# Fitting a nanobody to ribosome-binding factor A

Our target is ribosome-binding factor A from *Pelobacter propionicus*: MSKRSEKLAETIHETISSILSRGLNDPRIGFVTLTAVDVVEDLSIARIYFTAIGDRDARKNSEAGLNSAKGYLRRELGKVLTIRHIPELIFKYDESQEYGNRIDSILREIATEHDRDDSEHS

Our starting binder is a nanobody: QLQLVESGGGLVQAGGSLRLSCTASGSANNMGWFRQGPGKEREFVASIYVNNGNTYYADSVKGRFTISRDNAKNTLYLQMNSLKSEDTAVYYCAAITLGYGGNTFVHWGKGTRVTVSS

In silico complex, binder last:
Amino acid sequence: MSKRSEKLAETIHETISSILSRGLNDPRIGFVTLTAVDVVEDLSIARIYFTAIGDRDARKNSEAGLNSAKGYLRRELGKVLTIRHIPELIFKYDESQEYGNRIDSILREIATEHDRDDSEHS
Amino acid sequence: QLQLVESGGGLVQAGGSLRLSCTASGSANNMGWFRQGPGKEREFVASIYVNNGNTYYADSVKGRFTISRDNAKNTLYLQMNSLKSEDTAVYYCAAITLGYGGNTFVHWGKGTRVTVSS
Repeated sequence: MSKRSEKLAETIHETISSILSRGLNDPRIGFVTLTAVDVVEDLSIARIYFTAIGDRDARKNSEAGLNSAKGYLRRELGKVLTIRHIPELIFKYDESQEYGNRIDSILREIATEHDRDDSEHS
Repeated sequence: QLQLVESGGGLVQAGGSLRLSCTASGSANNMGWFRQGPGKEREFVASIYVNNGNTYYADSVKGRFTISRDNAKNTLYLQMNSLKSEDTAVYYCAAITLGYGGNTFVHWGKGTRVTVSS
């Protein structure tokens, strides 16, 4: 990945995360986080990876909401970016996060300890 | 680091109501409630975007549960009405915070137990 595509990916990651943190006017977008942004070498496409915590329906609804918001997000990016051509946004669910369910791991450990782990979270 | 402290769980009869609270030690971009029932995976219950107040609910709780936030107290609420035995679970508060570079972090509370008896 070139320096140019890396810097663009960083800016997109920051900007889209900030916009999502303010909330969109789409109730389908539930509890989502961005995990990565990958910009192709010619800067024409930005792949934006996300997770949606919850069941399969929550994931599908969030994906649909994010895809519906592509135009708005591209316009917001245009206000921040100094480039002529804003990349096309492609939202992809981050499949690598599906097996990293932290709550399931914690609950297995708690079940072994009879729910007596007193001090693990700060 | 962000701390989330849940309260308000307990034993309640079917058809009854409970209000859960979650106090956060700092600001968060998106907050929500999750639950895990006996022998089940953790599931999403409801979420709220801090800045615009938009909410999202799992189908299983729509019309019965209401998520809300008191910004002055930095507290998230879950009003649970018309409770059913299948609502029995440990309820977890969760929050997403925005870090440098657009990185996001998910924070979890330790949970509060809700038991719905018939």

The site runs from a target helix bearing H13, S17, S21 and R22, through a loop that exposes F31, to a strand bearing T33, with I53 nearby. Numbering is sequential along each chain and follows no antibody scheme. All structures and outcomes here are computed, not measured. Each trial makes replacements in the best binder so far, which we call the template.

## M31→V and Y49→Q

Binder M31 grazes target F31, while Y49 rests on target G23 and hydrogen-bonds to the G30 backbone. Might the M31→V, Y49→Q variant bind more poorly?

Yes, much poorer binding is expected, and no reliable complex emerges. Losing the tyrosine's contacts or disturbing the nanobody around position 31 could be responsible.

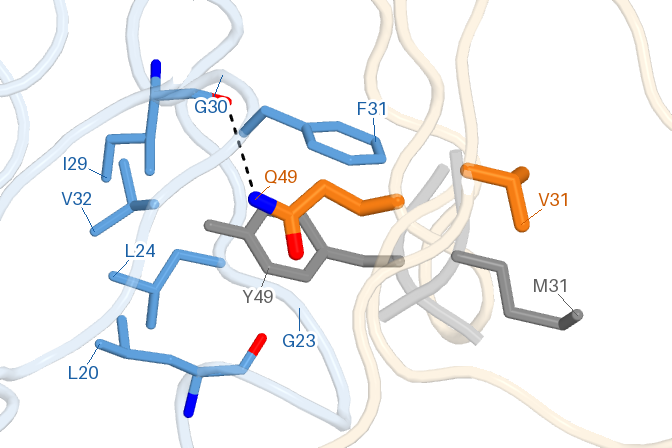
Y49→Q and M31→V, with old side chains gray, new ones orange, and target residues including G23, G30 and F31 blue. Each close-up shows one of several predicted models, with close polar atoms joined by dashes; only those that persist from model to model count as bonds in the text.

## Y49→N, A94→L and T104→Q

Binder Y49 meets target G23 and G30, A94 meets target F31, and T104 meets target T33. What's the verdict on Y49→N, A94→L and T104→Q?

Strongly unfavourable, with far weaker predicted binding. Without a trustworthy structure, we cannot divide the blame.

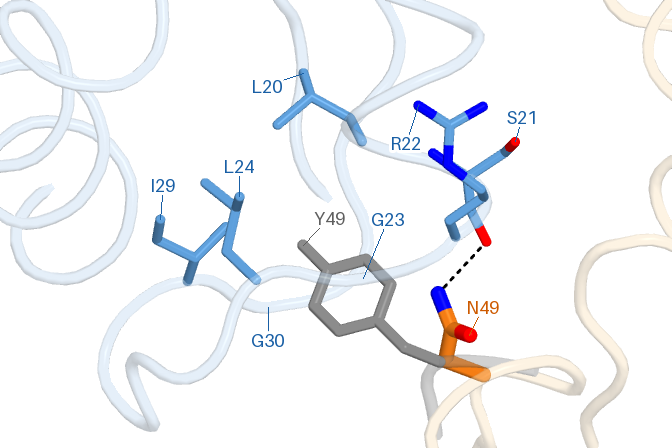
Y49→N beside target R22, G23, L24 and G30.

## A94→L

Binder A94 lies against target F31. Is this a worse binder than the template after A94→L alone?

Yes, it is predicted to bind worse, and its placement is uncertain. In this template, the larger side chain may be hard to accommodate.

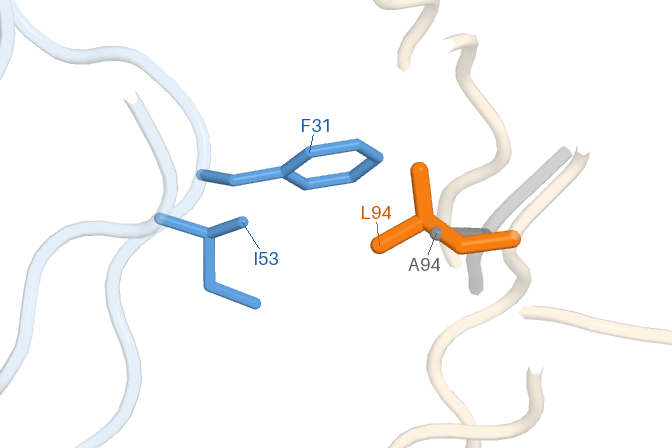
A94→L beside target F31 and I53.

## N30→P, N52→T and T104→Q

Binder N30 touches target F31, N52 skims target R22 through N25, and T104 touches target T33. Plainly, do N30→P, N52→T and T104→Q help or harm?

They help predicted binding, and all three enter the template. P30 keeps the contact with target F31, and T52 brushes target R22. Q104 still meets target T33 but adds hydrogen bonds to S17 and the L34 backbone. The binder shifts, its N29 and N51 bonding to the backbones of target S21 and R22 respectively. Glutamine's longer reach plausibly bridges helix and strand, though its contribution is not isolated.

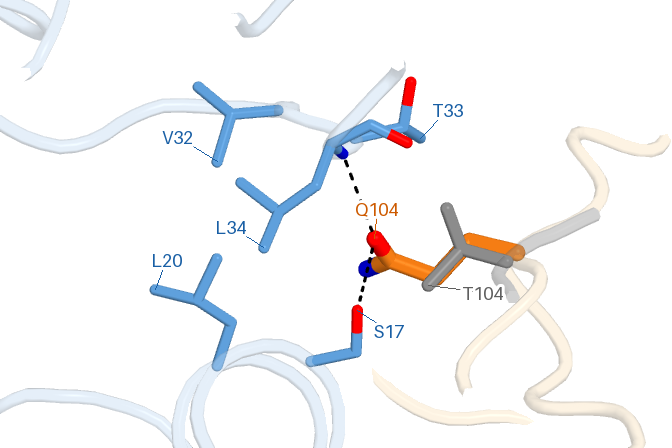
T104→Q beside target S17, T33 and L34.

## P30→L, M31→I and G101→N

Binder P30 rests on target F31, which M31 only grazes, and G101 skims target H13 and E14. Would binding be better or worse after P30→L, M31→I and G101→N?

Far worse, the prediction says, with no dependable arrangement. Proline restricts a backbone and glycine frees it, so altered loop shapes are one possibility.

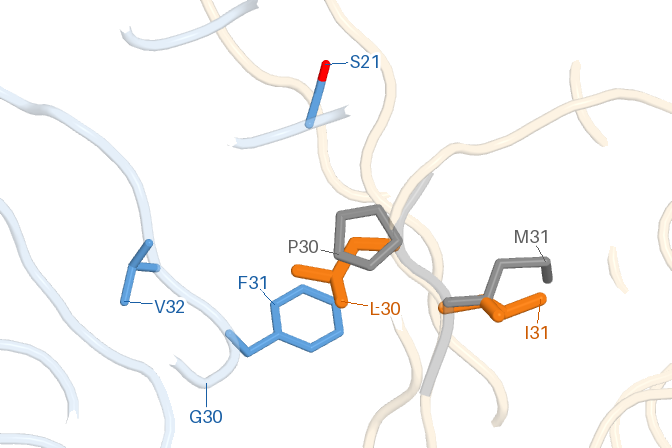
P30→L and M31→I beside target S21 and F31.

## N29→W, Y56→V and F105→Q

Binder N29 bonds to the target's S21 backbone, Y56 bonds to its L24 backbone and covers P27, and F105 has no lasting contact. Suppose we make N29→W, Y56→V and F105→Q. Is that an upgrade?

No, more of a wash in predicted binding, so the template stays. W29 grazes target S21, V56 meets target G30, and Q105 remains unengaged. Binder I96 gains contact with target T33, so new packing may offset the lost hydrogen bonds.

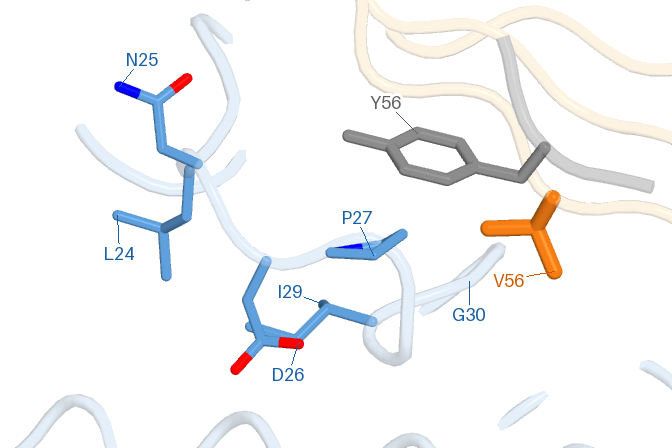
Y56→V beside target L24, P27 and G30.

## A94→L and G101→Y

Binder A94 touches target F31, and G101 skims target H13 and E14. Might we expect poorer binding from A94→L with G101→Y?

No, it is expected to bind better, and both are carried forward. L94 spans target F31 and I53, binder F44 also meets F31, and Y101 remains peripheral. Leucine plausibly fills a hydrophobic gap. Yet it hurt in the starting design, so either Y101 or the previously adopted replacements seem to matter.

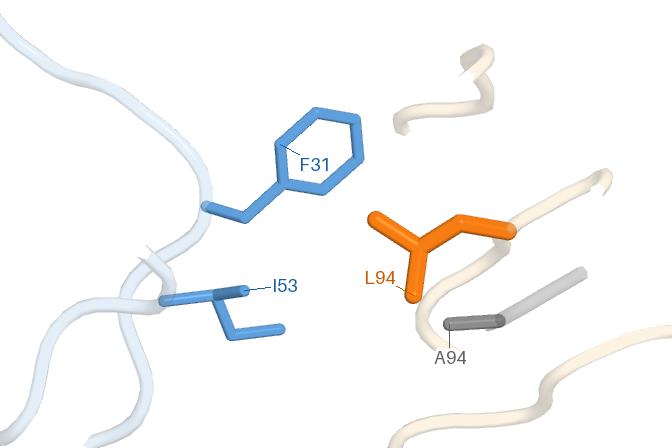
A94→L with target F31 and I53.

## L94→K

Binder L94 sits against target F31 and I53. What's the verdict on L94→K?

Very unfavourable: modelled binding is far weaker, with no convincing complex. Burying a charge against these hydrophobic side chains is probably costly.

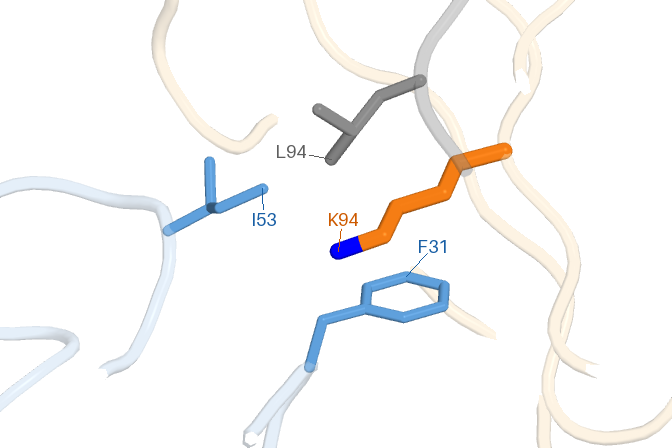
L94→K beside target F31 and I53.

## S47→F

Binder S47 also borders target F31. Does S47→F make a worse binder than the template?

Yes, far worse by prediction, and it cannot be placed reliably. Aromatic rings can stack well, but there is probably no room here for another.

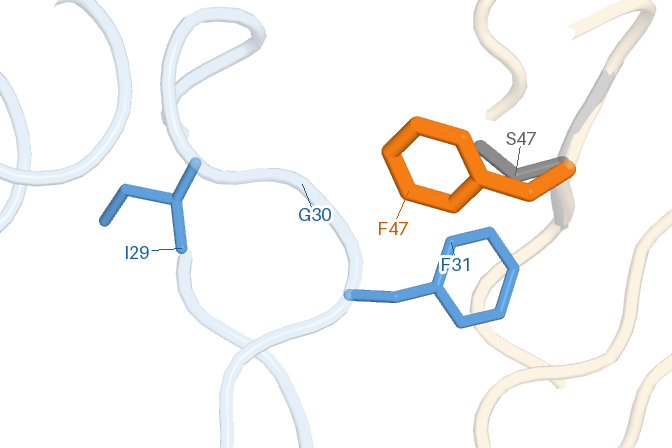
S47→F, overlaid on the template's placement, beside target I29, G30 and F31.

## P30→A, Y101→S and F105→I

Binder P30 contacts target F31, Y101 brushes target H13 and E14, and F105 has no stable partner. Do P30→A, Y101→S and F105→I help or harm?

They greatly harm computed binding, leaving no credible complex. Proline's rigidity may be missed, but the other replacements could matter too.

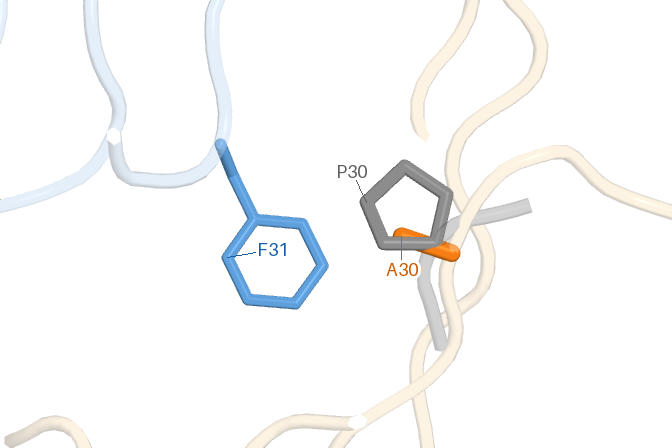
P30→A, overlaid on the template's placement, beside target F31.

## Y49→N

Binder Y49 leans on target G23. Would the nanobody bind better or worse after Y49→N?

Better, as modelled, and this becomes the template. N49 only brushes target R22, G23 and L24. The gains lie elsewhere: binder N51 bonds to the target's S21 backbone, T52 meets target G23, and I96 meets target T33. Removing the ring may let these neighbours settle closer.

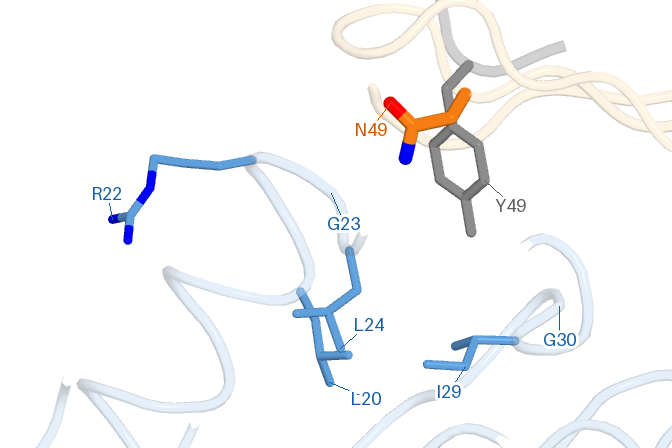
Y49→N with target R22, G23 and L24.

## P30→S, T52→E and I96→V

Binder P30 touches target F31, T52 touches target G23, and I96 spans target F31 and T33. Suppose we swap in P30→S, T52→E and I96→V. Would that be an upgrade?

No, a large predicted downgrade, with no settled placement. Three packing residues change together, so the cause remains open.

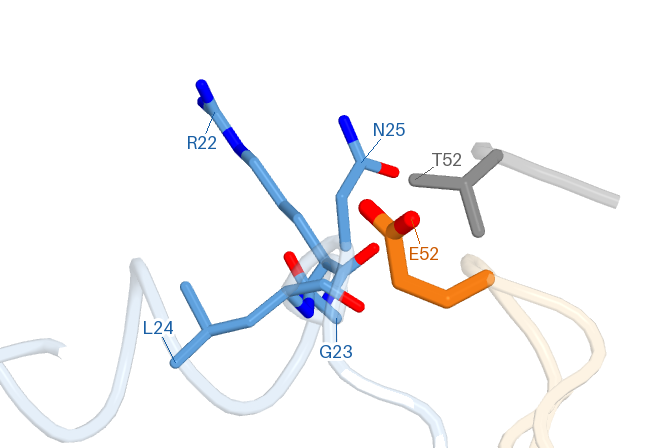
T52→E beside target R22, G23 and N25.

## N49→Y and T52→N

Binder N49 skims target R22 through L24, and T52 rests on target G23. Might N49→Y with T52→N bind more poorly?

Yes, poorer binding is expected. Y49 regains its contact with target G23 and its bond to the G30 backbone, and binder Y56 meets target P27. However, N52 only grazes the target, and binder N51 loses its bond to target S21. Tyrosine again seems to make contacts at its neighbours' expense.

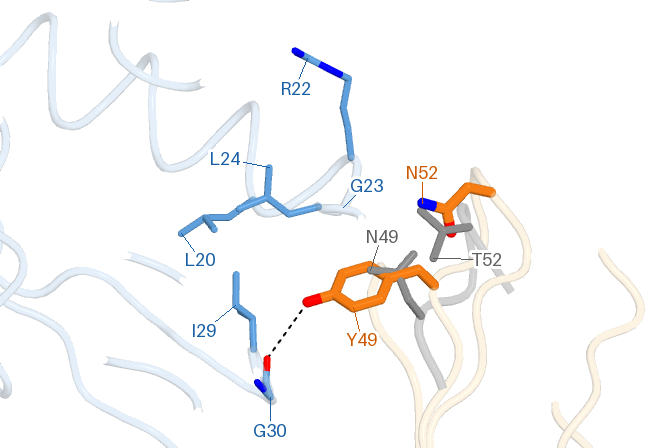
N49→Y and T52→N beside target R22, G23 and G30.

## N29→H

Binder N29 hydrogen-bonds to the target's S21 backbone. What's the verdict on N29→H?

Unfavourable, with far weaker predicted binding. The nanobody docks differently, with H29 against target F31 and I53 and bonded to T33. The lost bond alone hardly explains this, since the W29 variant also lacks it. Histidine may favour a poorer arrangement.

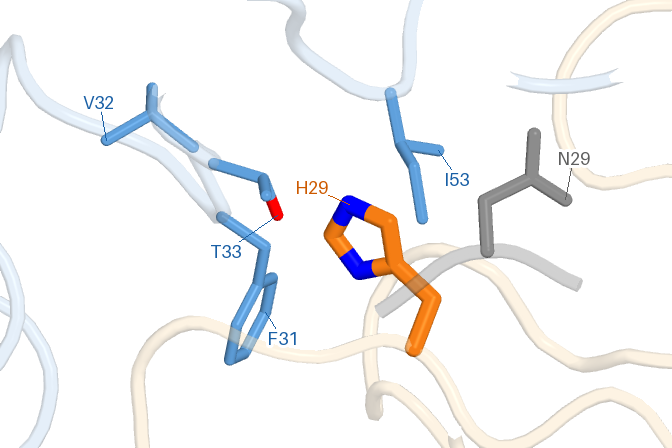
N29→H, with the old binder overlaid on the new placement, beside target F31, T33 and I53.

## S47→L

Binder S47 adjoins target F31. Is the binder worse than the template after S47→L?

Yes, it is predicted to bind far worse, and no clear docking emerges. Leucine and phenylalanine fare alike, which points to bulk as the problem.

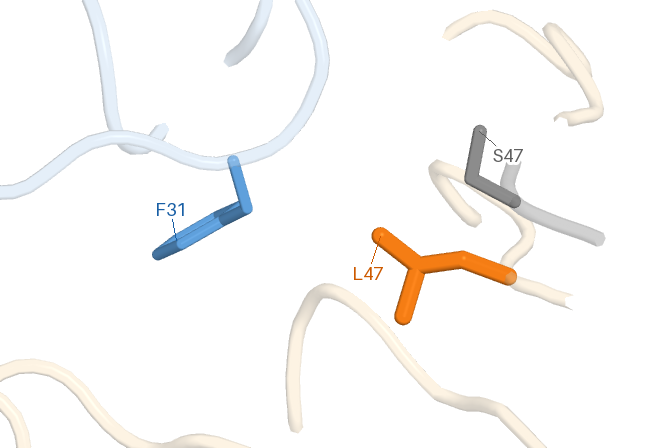
S47→L beside target F31.

## S47→L and N51→F

Binder S47 touches target F31, while N51 lies on target R22 and bonds to the S21 and R22 backbones. Does S47→L with N51→F help or harm?

It harms predicted binding. The nanobody relocates, putting L47 on target L107 and I110, and F51 on target T51, Y99 and G100. Phenylalanine cannot make asparagine's side-chain hydrogen bonds, and crowding at binder position 47 probably also disfavours the original site.

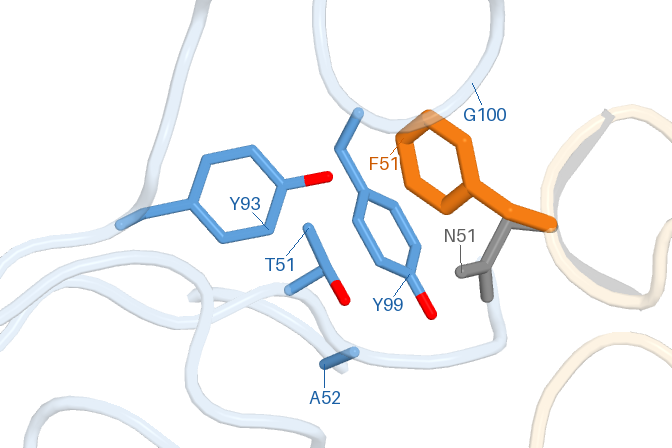
N51→F, with the old binder overlaid on the new placement, beside target T51, Y99 and G100.

## N49→L, Y101→K and V106→L

Binder N49 skims target R22 through L24, Y101 brushes target E14, and V106 contacts target I53. Is binding better or worse after N49→L, Y101→K and V106→L?

Much worse, by prediction. L49 grazes target L24, K101 only brushes target E14 despite their opposite charges, and L106 stays on target I53. The binder shifts: its F34 leaves target F31, N51 loses the bond to target S21, and T52 leaves target G23. That displacement probably does the damage, whichever replacement causes it.

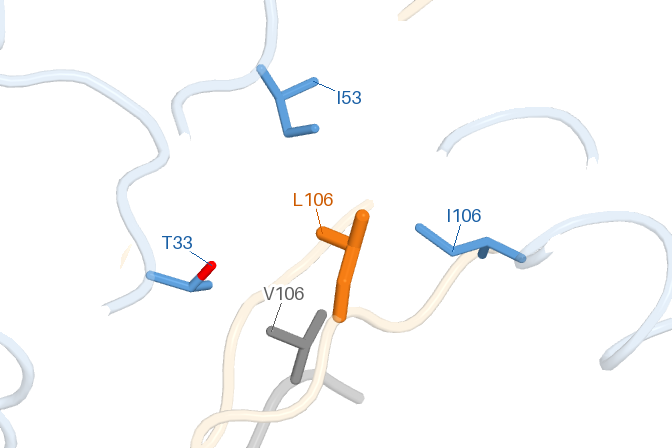
V106→L beside target T33, I53 and I106.

## N54→H, L94→V and G102→N

Binder N54 bonds to target N25, L94 spans target F31 and I53, and the G102 backbone bonds to target S17. Suppose we make N54→H, L94→V and G102→N. Is that an upgrade?

No, a predicted downgrade. H54 keeps the bond to target N25 and rests against it, but V94 reaches only target F31. N102 trades target S17 for contact with E14 and a bond to its backbone. Either loss could outweigh the gains.

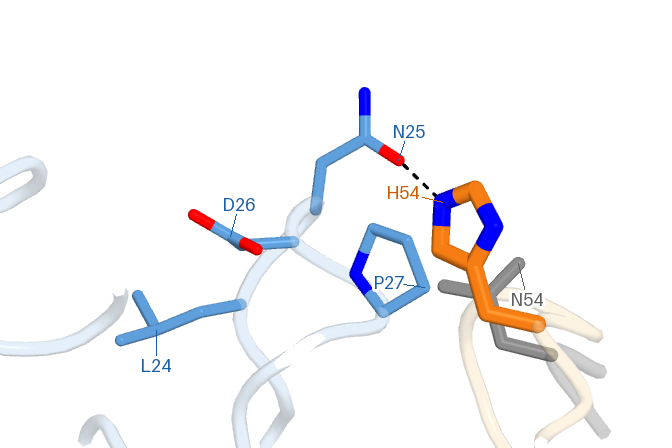
N54→H beside target L24, N25 and P27.

## What this target wants

The best design is the template formed by the single Y49→N trial. It carries N30→P, Y49→N, N52→T, A94→L, G101→Y and T104→Q, and is predicted to bind far better than the start, with a confidently modelled interface.

Its sequence is: QLQLVESGGGLVQAGGSLRLSCTASGSANPMGWFRQGPGKEREFVASINVNTGNTYYADSVKGRFTISRDNAKNTLYLQMNSLKSEDTAVYYCLAITLGYYGNQFVHWGKGTRVTVSS

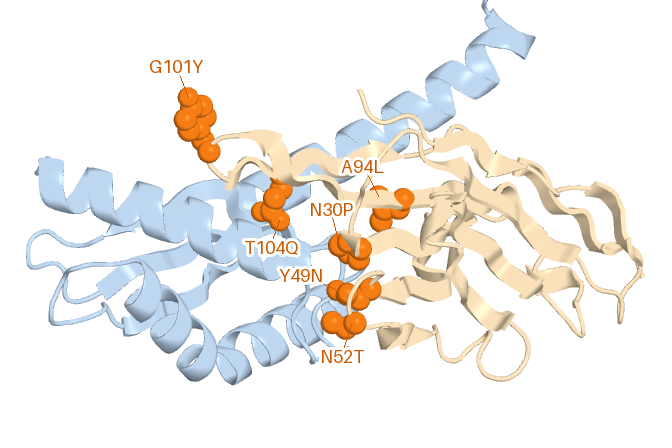
The whole final complex, with the target pale blue, the binder pale orange, and side chains that differ from the start as orange spheres.

The predictions favour a hydrophobic cradle around target F31 and I53, built from binder P30, F34, F44, L94, I96, V106 and W108, with a small serine at 47. Around it they favour hydrogen-bonding amides: binder Q104 for target S17 and the V32 and L34 backbones, N29 and N51 for the target backbone at S21 and R22, and N54 for target N25. Binder L98 and the G102 backbone hold the target helix, while compact, polar N49 and T52 suit the turn at target G23.

They disfavour bulk at binder position 47, lysine at 94 and histidine at 29, and every variant that replaces P30 fares badly, though always alongside other changes. Above all, they favour side chains that fit together: N49, L94 and Q104 do poorly as a trio in the starting design, yet suit this target in the company of P30, T52 and Y101.